# Designing a minibinder against PerR

The target was the bacterial transcriptional regulator PerR.

Target sequence: MTKKPDVDEVELARQILRAVGLRSTPARIAVLSALRKATKPQTHAELSDLLVPQGFDKATVFRNLTDLTDAELVSRTELGDHVWRFEIRDPEHDRSSHPHFVCVECGIVSCLEGISVPDEKVRKSHNISRVTEILVKGHCTVCEPSAGR

Starting binder: SEEYERFKKEFLALRRKYDELADAKRRGEEIDEAALREAAEKMVELVMKAGMSEADKAFVEALENEGFKEDLKVEGWYSVAQDAFLKIMERAQQ

Every structure here, and every gain, loss or lack of change in binding, is a computational estimate rather than a measurement.

## Helix 3 and the target's Lys58 and Phe62

The first candidate changed the binder's alanine 55 to arginine. The alanine, in helix 3, only grazed the target's Lys58. According to the model, the substitution likely diminished binding, and the starting design remained the baseline. Arg55 did pack against Lys58, but that put two positive side chains together, which may have cost more than the added contact was worth.

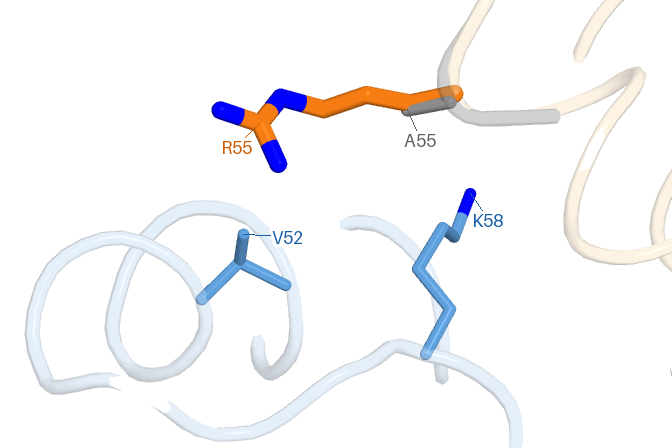
Alanine 55 to arginine beside the target's Val52 and Lys58, with the old side chain in gray, the new one in orange and target residues in blue. Here and below, any dashes link polar atoms that lie close in one sampled model; the discussion ignores those that don't recur across predictions.

The next candidate combined aspartate 56 to glutamine with glycine 76 to valine. Asp56, in helix 3, formed a salt bridge with the target's Lys58, while Gly76, in helix 4, lay just within reach of the target's Phe62. Carrying both, the binder was predicted to attach far less firmly, and the pair was dropped. The model could no longer place the binder with confidence. Glutamine lacks the charge for a salt bridge, and valine adds bulk where there had been no side chain, so either could have been responsible.

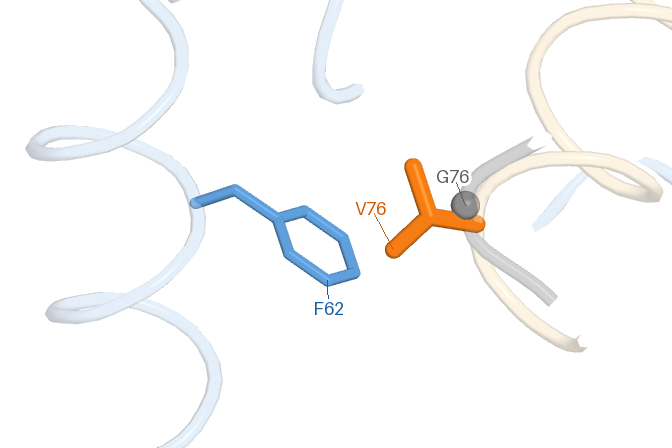
Glycine 76 to valine, with the target's Phe62.

## The start of helix 4 and the loop before it

Lysine 69 to proline was then paired with leucine 72 to glutamate. Lys69, in the binder's loop, had no consistent contact with the target; Leu72, in helix 4, rested on the target's Phe62 and Thr66. The substitutions enhanced predicted affinity, and this candidate became the baseline.

Pro69 made no consistent contact either. Glu72 still packed against Thr66, but lost the Phe62 contact and brought a negative charge near the target's Asp70. Elsewhere, the binder's Ser79 came to rest on the target's Trp84. These contacts do not readily explain the gain. Proline restricts the backbone and may have steadied the loop, but neither substitution was tried alone.

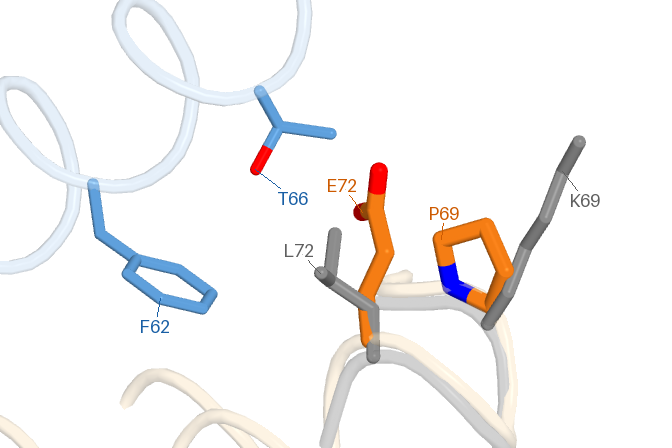
Leucine 72 to glutamate and lysine 69 to proline, with the target's Phe62 and Thr66.

A broader candidate changed arginine 15 to alanine, glutamate 72 to arginine, glutamate 75 to arginine and aspartate 83 to methionine. Arg15, in helix 1, lay against the target's His82 and hydrogen-bonded to it. In helix 4, Glu72 sat on the target's Thr66 near Asp70, Glu75 paired with the target's Arg76 and packed against Trp84, and Asp83 brushed the target's Ala45. The model indicated that this set likely diminished binding severely, so the baseline stood. No reliable binding mode emerged. Turning Glu75 positive could have set it against Arg76, though the damage cannot be assigned to any one change.

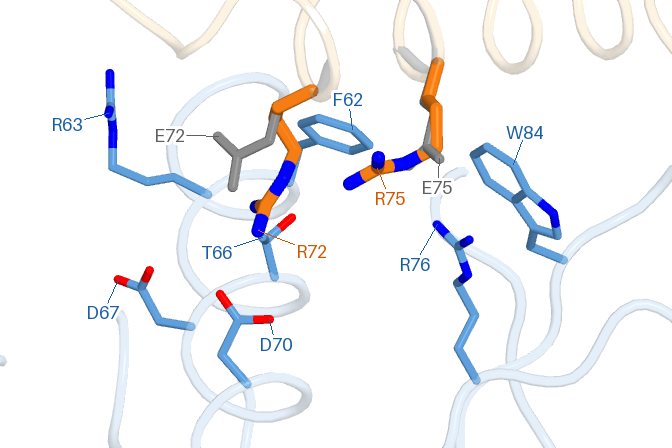
Glutamate 72 to arginine and glutamate 75 to arginine, overlaid on the baseline's pose near the target's Thr66, Asp70, Arg76 and Trp84.

## The binder's Phe59 and its surroundings

Another candidate changed phenylalanine 59 to glutamine and glycine 76 to tryptophan. Phe59, in helix 3, nestled among the target's His44, Lys58, Ala59 and Phe62, and Gly76 skimmed that same Phe62. With these, the binder was expected to hold on much less firmly, and neither was kept. Its position on the target became uncertain. A polar amide is a poor replacement for a ring packed among other rings, and tryptophan needs far more room than glycine; both are plausible causes.

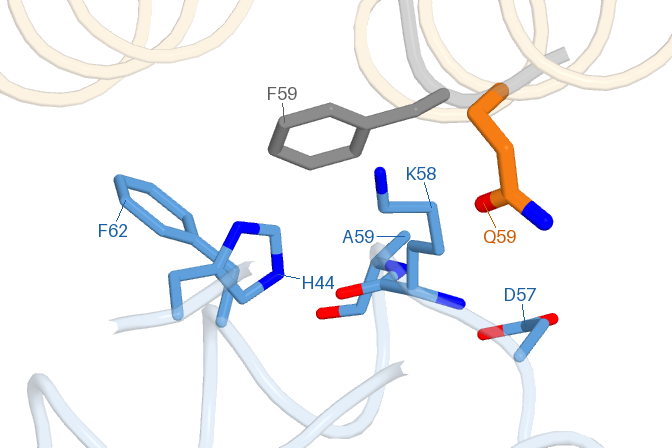
Phenylalanine 59 to glutamine, overlaid on the baseline's pose among the target's His44, Lys58, Ala59 and Phe62.

Alanine 55 to arginine returned, this time with phenylalanine 59 to tryptophan. In the baseline, Ala55 was at the fringe of the target's Lys58, and Phe59 occupied its niche between His44, Lys58, Ala59 and Phe62. The substitutions sharply reduced computed affinity and were discarded. The model found no convincing arrangement for the complex. Arg55 alone had done less harm in the starting design, which suggests that the larger ring fitted poorly, although tryptophan was not tested by itself.

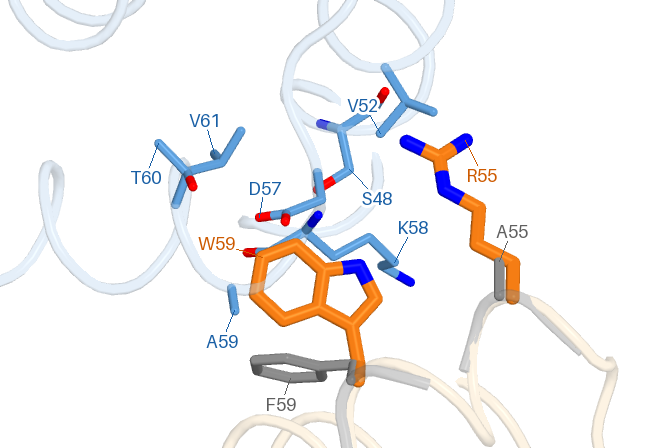
Phenylalanine 59 to tryptophan and alanine 55 to arginine, overlaid on the baseline's pose near the target's Val52, Lys58 and Ala59.

## The target's His82 loop

The next pair was arginine 15 to threonine and glutamine 82 to tyrosine. From helices 1 and 4 of the binder, both old residues packed against the target's His82, and Arg15 also hydrogen-bonded to it. By the model's account, the pair likely weakened binding greatly, leaving the baseline unchanged. There was no trustworthy pose to inspect. Threonine probably lacked the reach of arginine, and tyrosine may have crowded the target's loop, but their effects could not be separated.

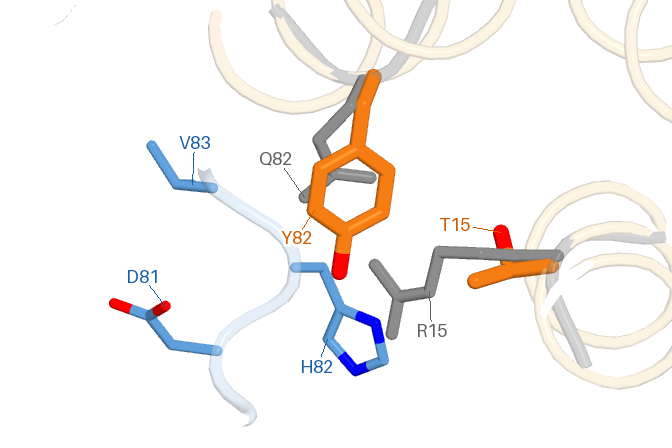
Glutamine 82 to tyrosine and arginine 15 to threonine, overlaid on the baseline's pose by the target's Asp81, His82 and Val83.

## Along the target's helix from Lys58 to Arg63

One candidate changed only phenylalanine 68 to valine. This ring reached from the binder's loop to lie across the target's Ala59, Phe62 and Arg63. Carrying valine, the binder was predicted to attach far more weakly, and Phe68 stayed. The complex no longer settled into a dependable pose. Valine is also hydrophobic, so the likely shortfall was size and shape: a short, branched side chain cannot cover the surface that a flat ring does.

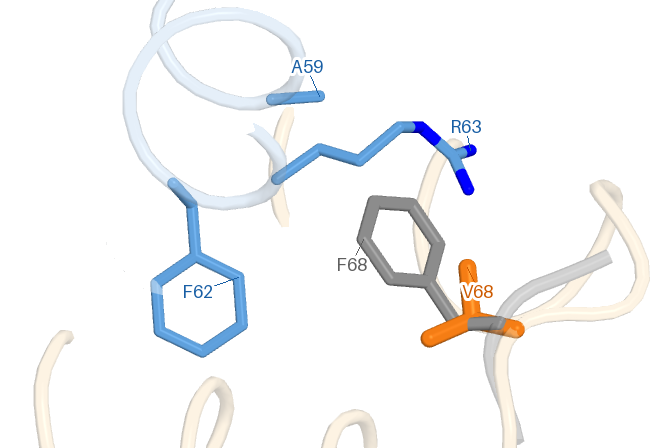
Phenylalanine 68 to valine, overlaid on the baseline's pose with the target's Ala59, Phe62 and Arg63.

Aspartate 56 to glutamate came next, together with glutamate 66 to proline. Asp56 held the salt bridge to the target's Lys58, and Glu66, in the binder's loop, made a backbone hydrogen bond to the target's Arg63. These substitutions cut modelled affinity heavily and were set aside. The model could not dock the binder convincingly. Glutamate kept the charge at position 56 but carried it farther out, while proline may have bent the loop away from Arg63. Either might have been enough.

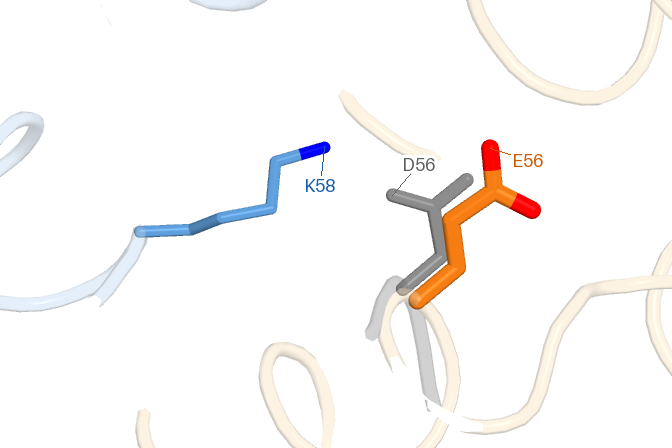
Aspartate 56 to glutamate, overlaid on the baseline's pose beside the target's Lys58.

Aspartate 56 to serine was then tried alone, replacing the binder's salt-bridge partner for the target's Lys58. The model suggested that it greatly diminished binding, and it was not retained. No well-defined complex was predicted. Serine is small and polar but uncharged, and with nothing else altered, the result pointed to the aspartate's carboxylate as an anchor.

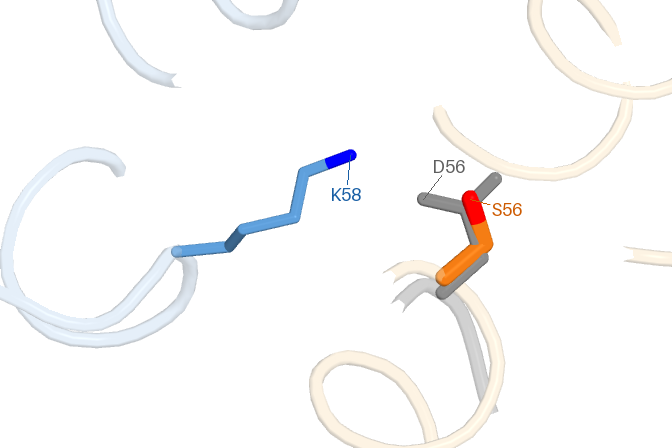
Aspartate 56 to serine, overlaid on the baseline's pose beside the target's Lys58.

Aspartate 56 to threonine replaced that same partner of Lys58 with a branched side chain. This binder was expected to attach much less firmly than the baseline, which kept its aspartate. The placement was again unreliable. Taken with serine, the result implied that a hydroxyl could not stand in for a negative charge here.

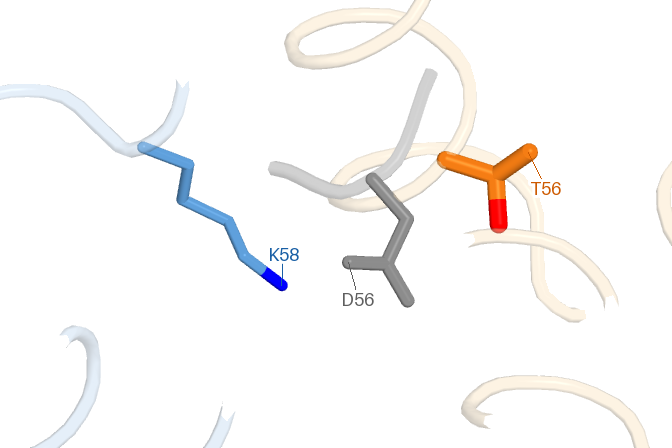
Aspartate 56 to threonine, overlaid on the baseline's pose beside the target's Lys58.

## Helix 4 between the target's Phe62 and Trp84

The following candidate changed glycine 76 to tyrosine, where the binder had made only glancing contact with the target's Phe62. The substitution greatly reduced predicted affinity and was dropped. Tyr76 packed against the target's His44 and Phe62, but the binder's Ser79 lost its contact with the target's Trp84. The ring probably acted as a wedge, holding helix 4 off the surface. A lack of room would also fit the earlier candidates with valine and tryptophan here.

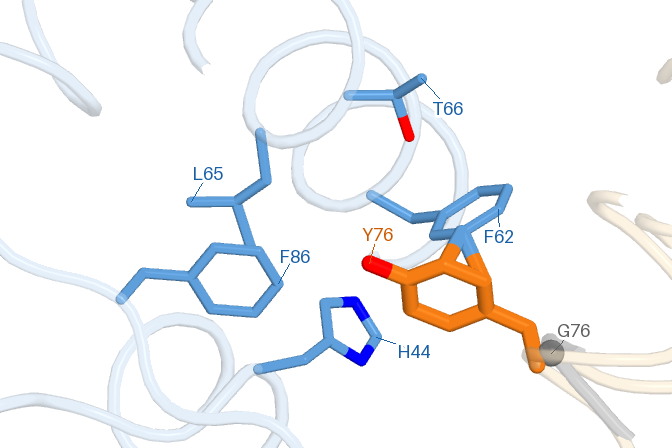
Glycine 76 to tyrosine near the target's His44 and Phe62, with the baseline binder overlaid on the new pose.

Serine 79 to tyrosine enlarged a residue one turn along helix 4 that rested on the target's Trp84. From the model's estimate, it likely diminished binding, so serine stayed. Tyr79 packed against the target's Val83 and Trp84 and hydrogen-bonded to the latter, while the binder's Glu75 lost its own packing on Trp84. The new contacts seem to have come at a neighbor's expense, though the contacts alone do not fully account for the decline.

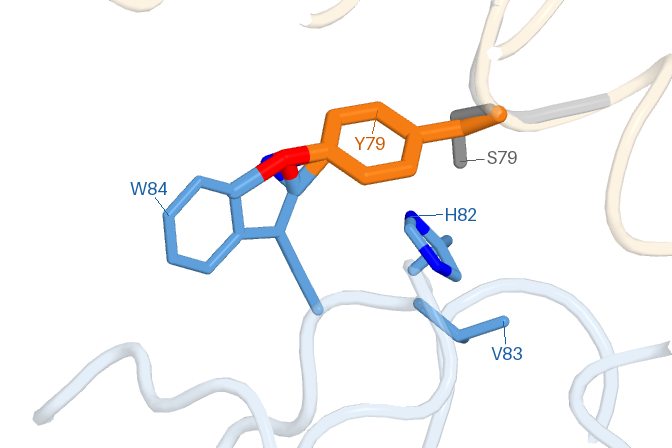
Serine 79 to tyrosine near the target's His82, Val83 and Trp84, with the baseline binder overlaid on the new pose.

Glutamate 75 to glutamine altered the helix 4 residue that formed a salt bridge with the target's Arg76 and leaned on Trp84. Carrying glutamine, the binder was predicted to attach more firmly, and this became the baseline.

The salt bridge disappeared, but Gln75 kept the Trp84 packing and hydrogen-bonded to the backbone of the target's His82 and Trp84. An amide can both donate and accept hydrogen bonds, which probably suited this stretch of backbone better than a carboxylate did. The whole binder also shifted. Its Arg15 left His82 to hydrogen-bond with the backbone of the target's Val104, its Asp19 traded a hydrogen bond to His82 for packing, and its Ala22 came against His82 too.

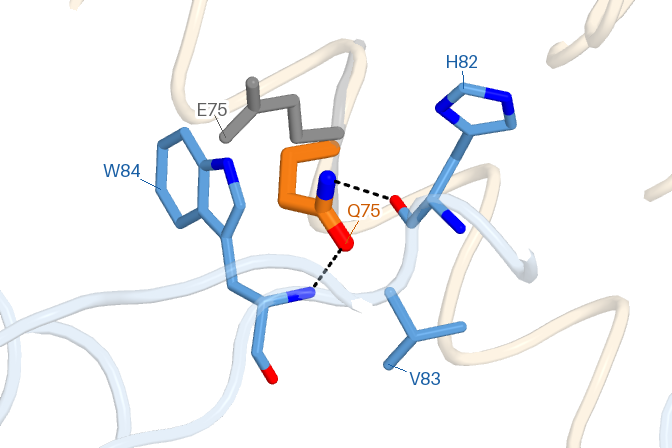
Glutamate 75 to glutamine near the target's His82, Val83 and Trp84, with the previous baseline overlaid on the new pose.

## Helix 1 beside the target's His82

A further candidate changed phenylalanine 11 to tyrosine, aspartate 19 to valine, arginine 26 to glutamate and alanine 50 to valine. Phe11 in helix 1 and Ala50 in helix 2 had no lasting contact with the target. Along helix 1, Asp19 packed against the target's His82, and Arg26 only just reached the target's Glu78 and His82. The substitutions enhanced computed affinity, and all were carried forward.

Tyr11 and Val50 still made no lasting contact. Val19 kept the His82 packing, and Glu26 hydrogen-bonded to His82 despite the like charge of Glu78 nearby. The binder's Met89 gained packing on the target's Cys106 and Val142, while its Leu12 lost contact with the target's Glu105. A nonpolar residue against the histidine ring and a hydrogen-bond partner beside it may have helped, but no single substitution can be credited.

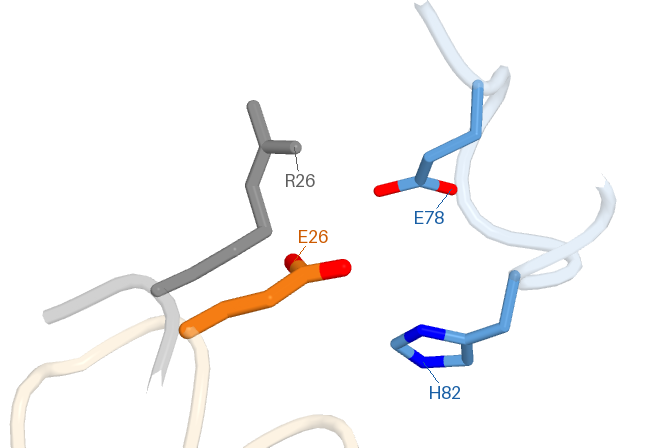
Arginine 26 to glutamate, with the target's Glu78 and His82.

## The interface as a whole

That candidate was the best overall, with a confidently modelled interface and predicted binding far better than the starting design's. It differed from the start at Tyr11, Val19, Glu26, Val50, Pro69, Glu72 and Gln75.

Final binder: SEEYERFKKEYLALRRKYVELADAKERGEEIDEAALREAAEKMVELVMKVGMSEADKAFVEALENEGFPEDEKVQGWYSVAQDAFLKIMERAQQ

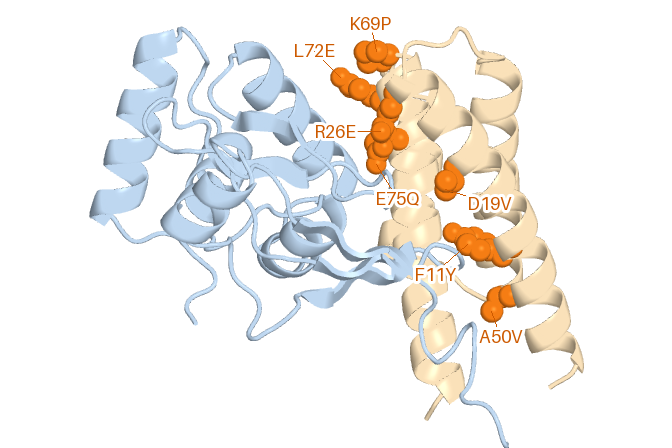
The final complex, with the target in pale blue, the binder in pale orange and the side chains that differ from the start as orange spheres.

Against the target's helix from Lys58 to Arg63, the predictions favored aspartate at binder position 56 to pair with Lys58, and phenylalanines at 59 and 68 to pack around Phe62. The evidence was most direct for Asp56 and Phe68, since Phe59 was only replaced alongside other changes. Pro69 and Glu72 were favored as a pair.

At the target's His82 to Trp84 loop, they favored glutamine at binder position 75, hydrogen-bonding to the backbone, with the binder's Val19, Ala22, Asp23 and Glu26 gathered around His82. Farther along, the binder's Arg15 hydrogen-bonded to the backbone of the target's Val104 and Glu105, and its Leu12, Phe85, Leu86 and Met89 covered the target's Cys106, although those hydrophobic positions were never varied.

The predictions argued against arginine at binder position 55, a neutral residue at 56, a small side chain at 68, and bulky rings at 76 and 79, where glycine and serine fared better. At positions 55, 76 and 79, larger side chains made new contacts and still lowered predicted affinity, so extra contact seemed worth having only when the charge and the available room suited it.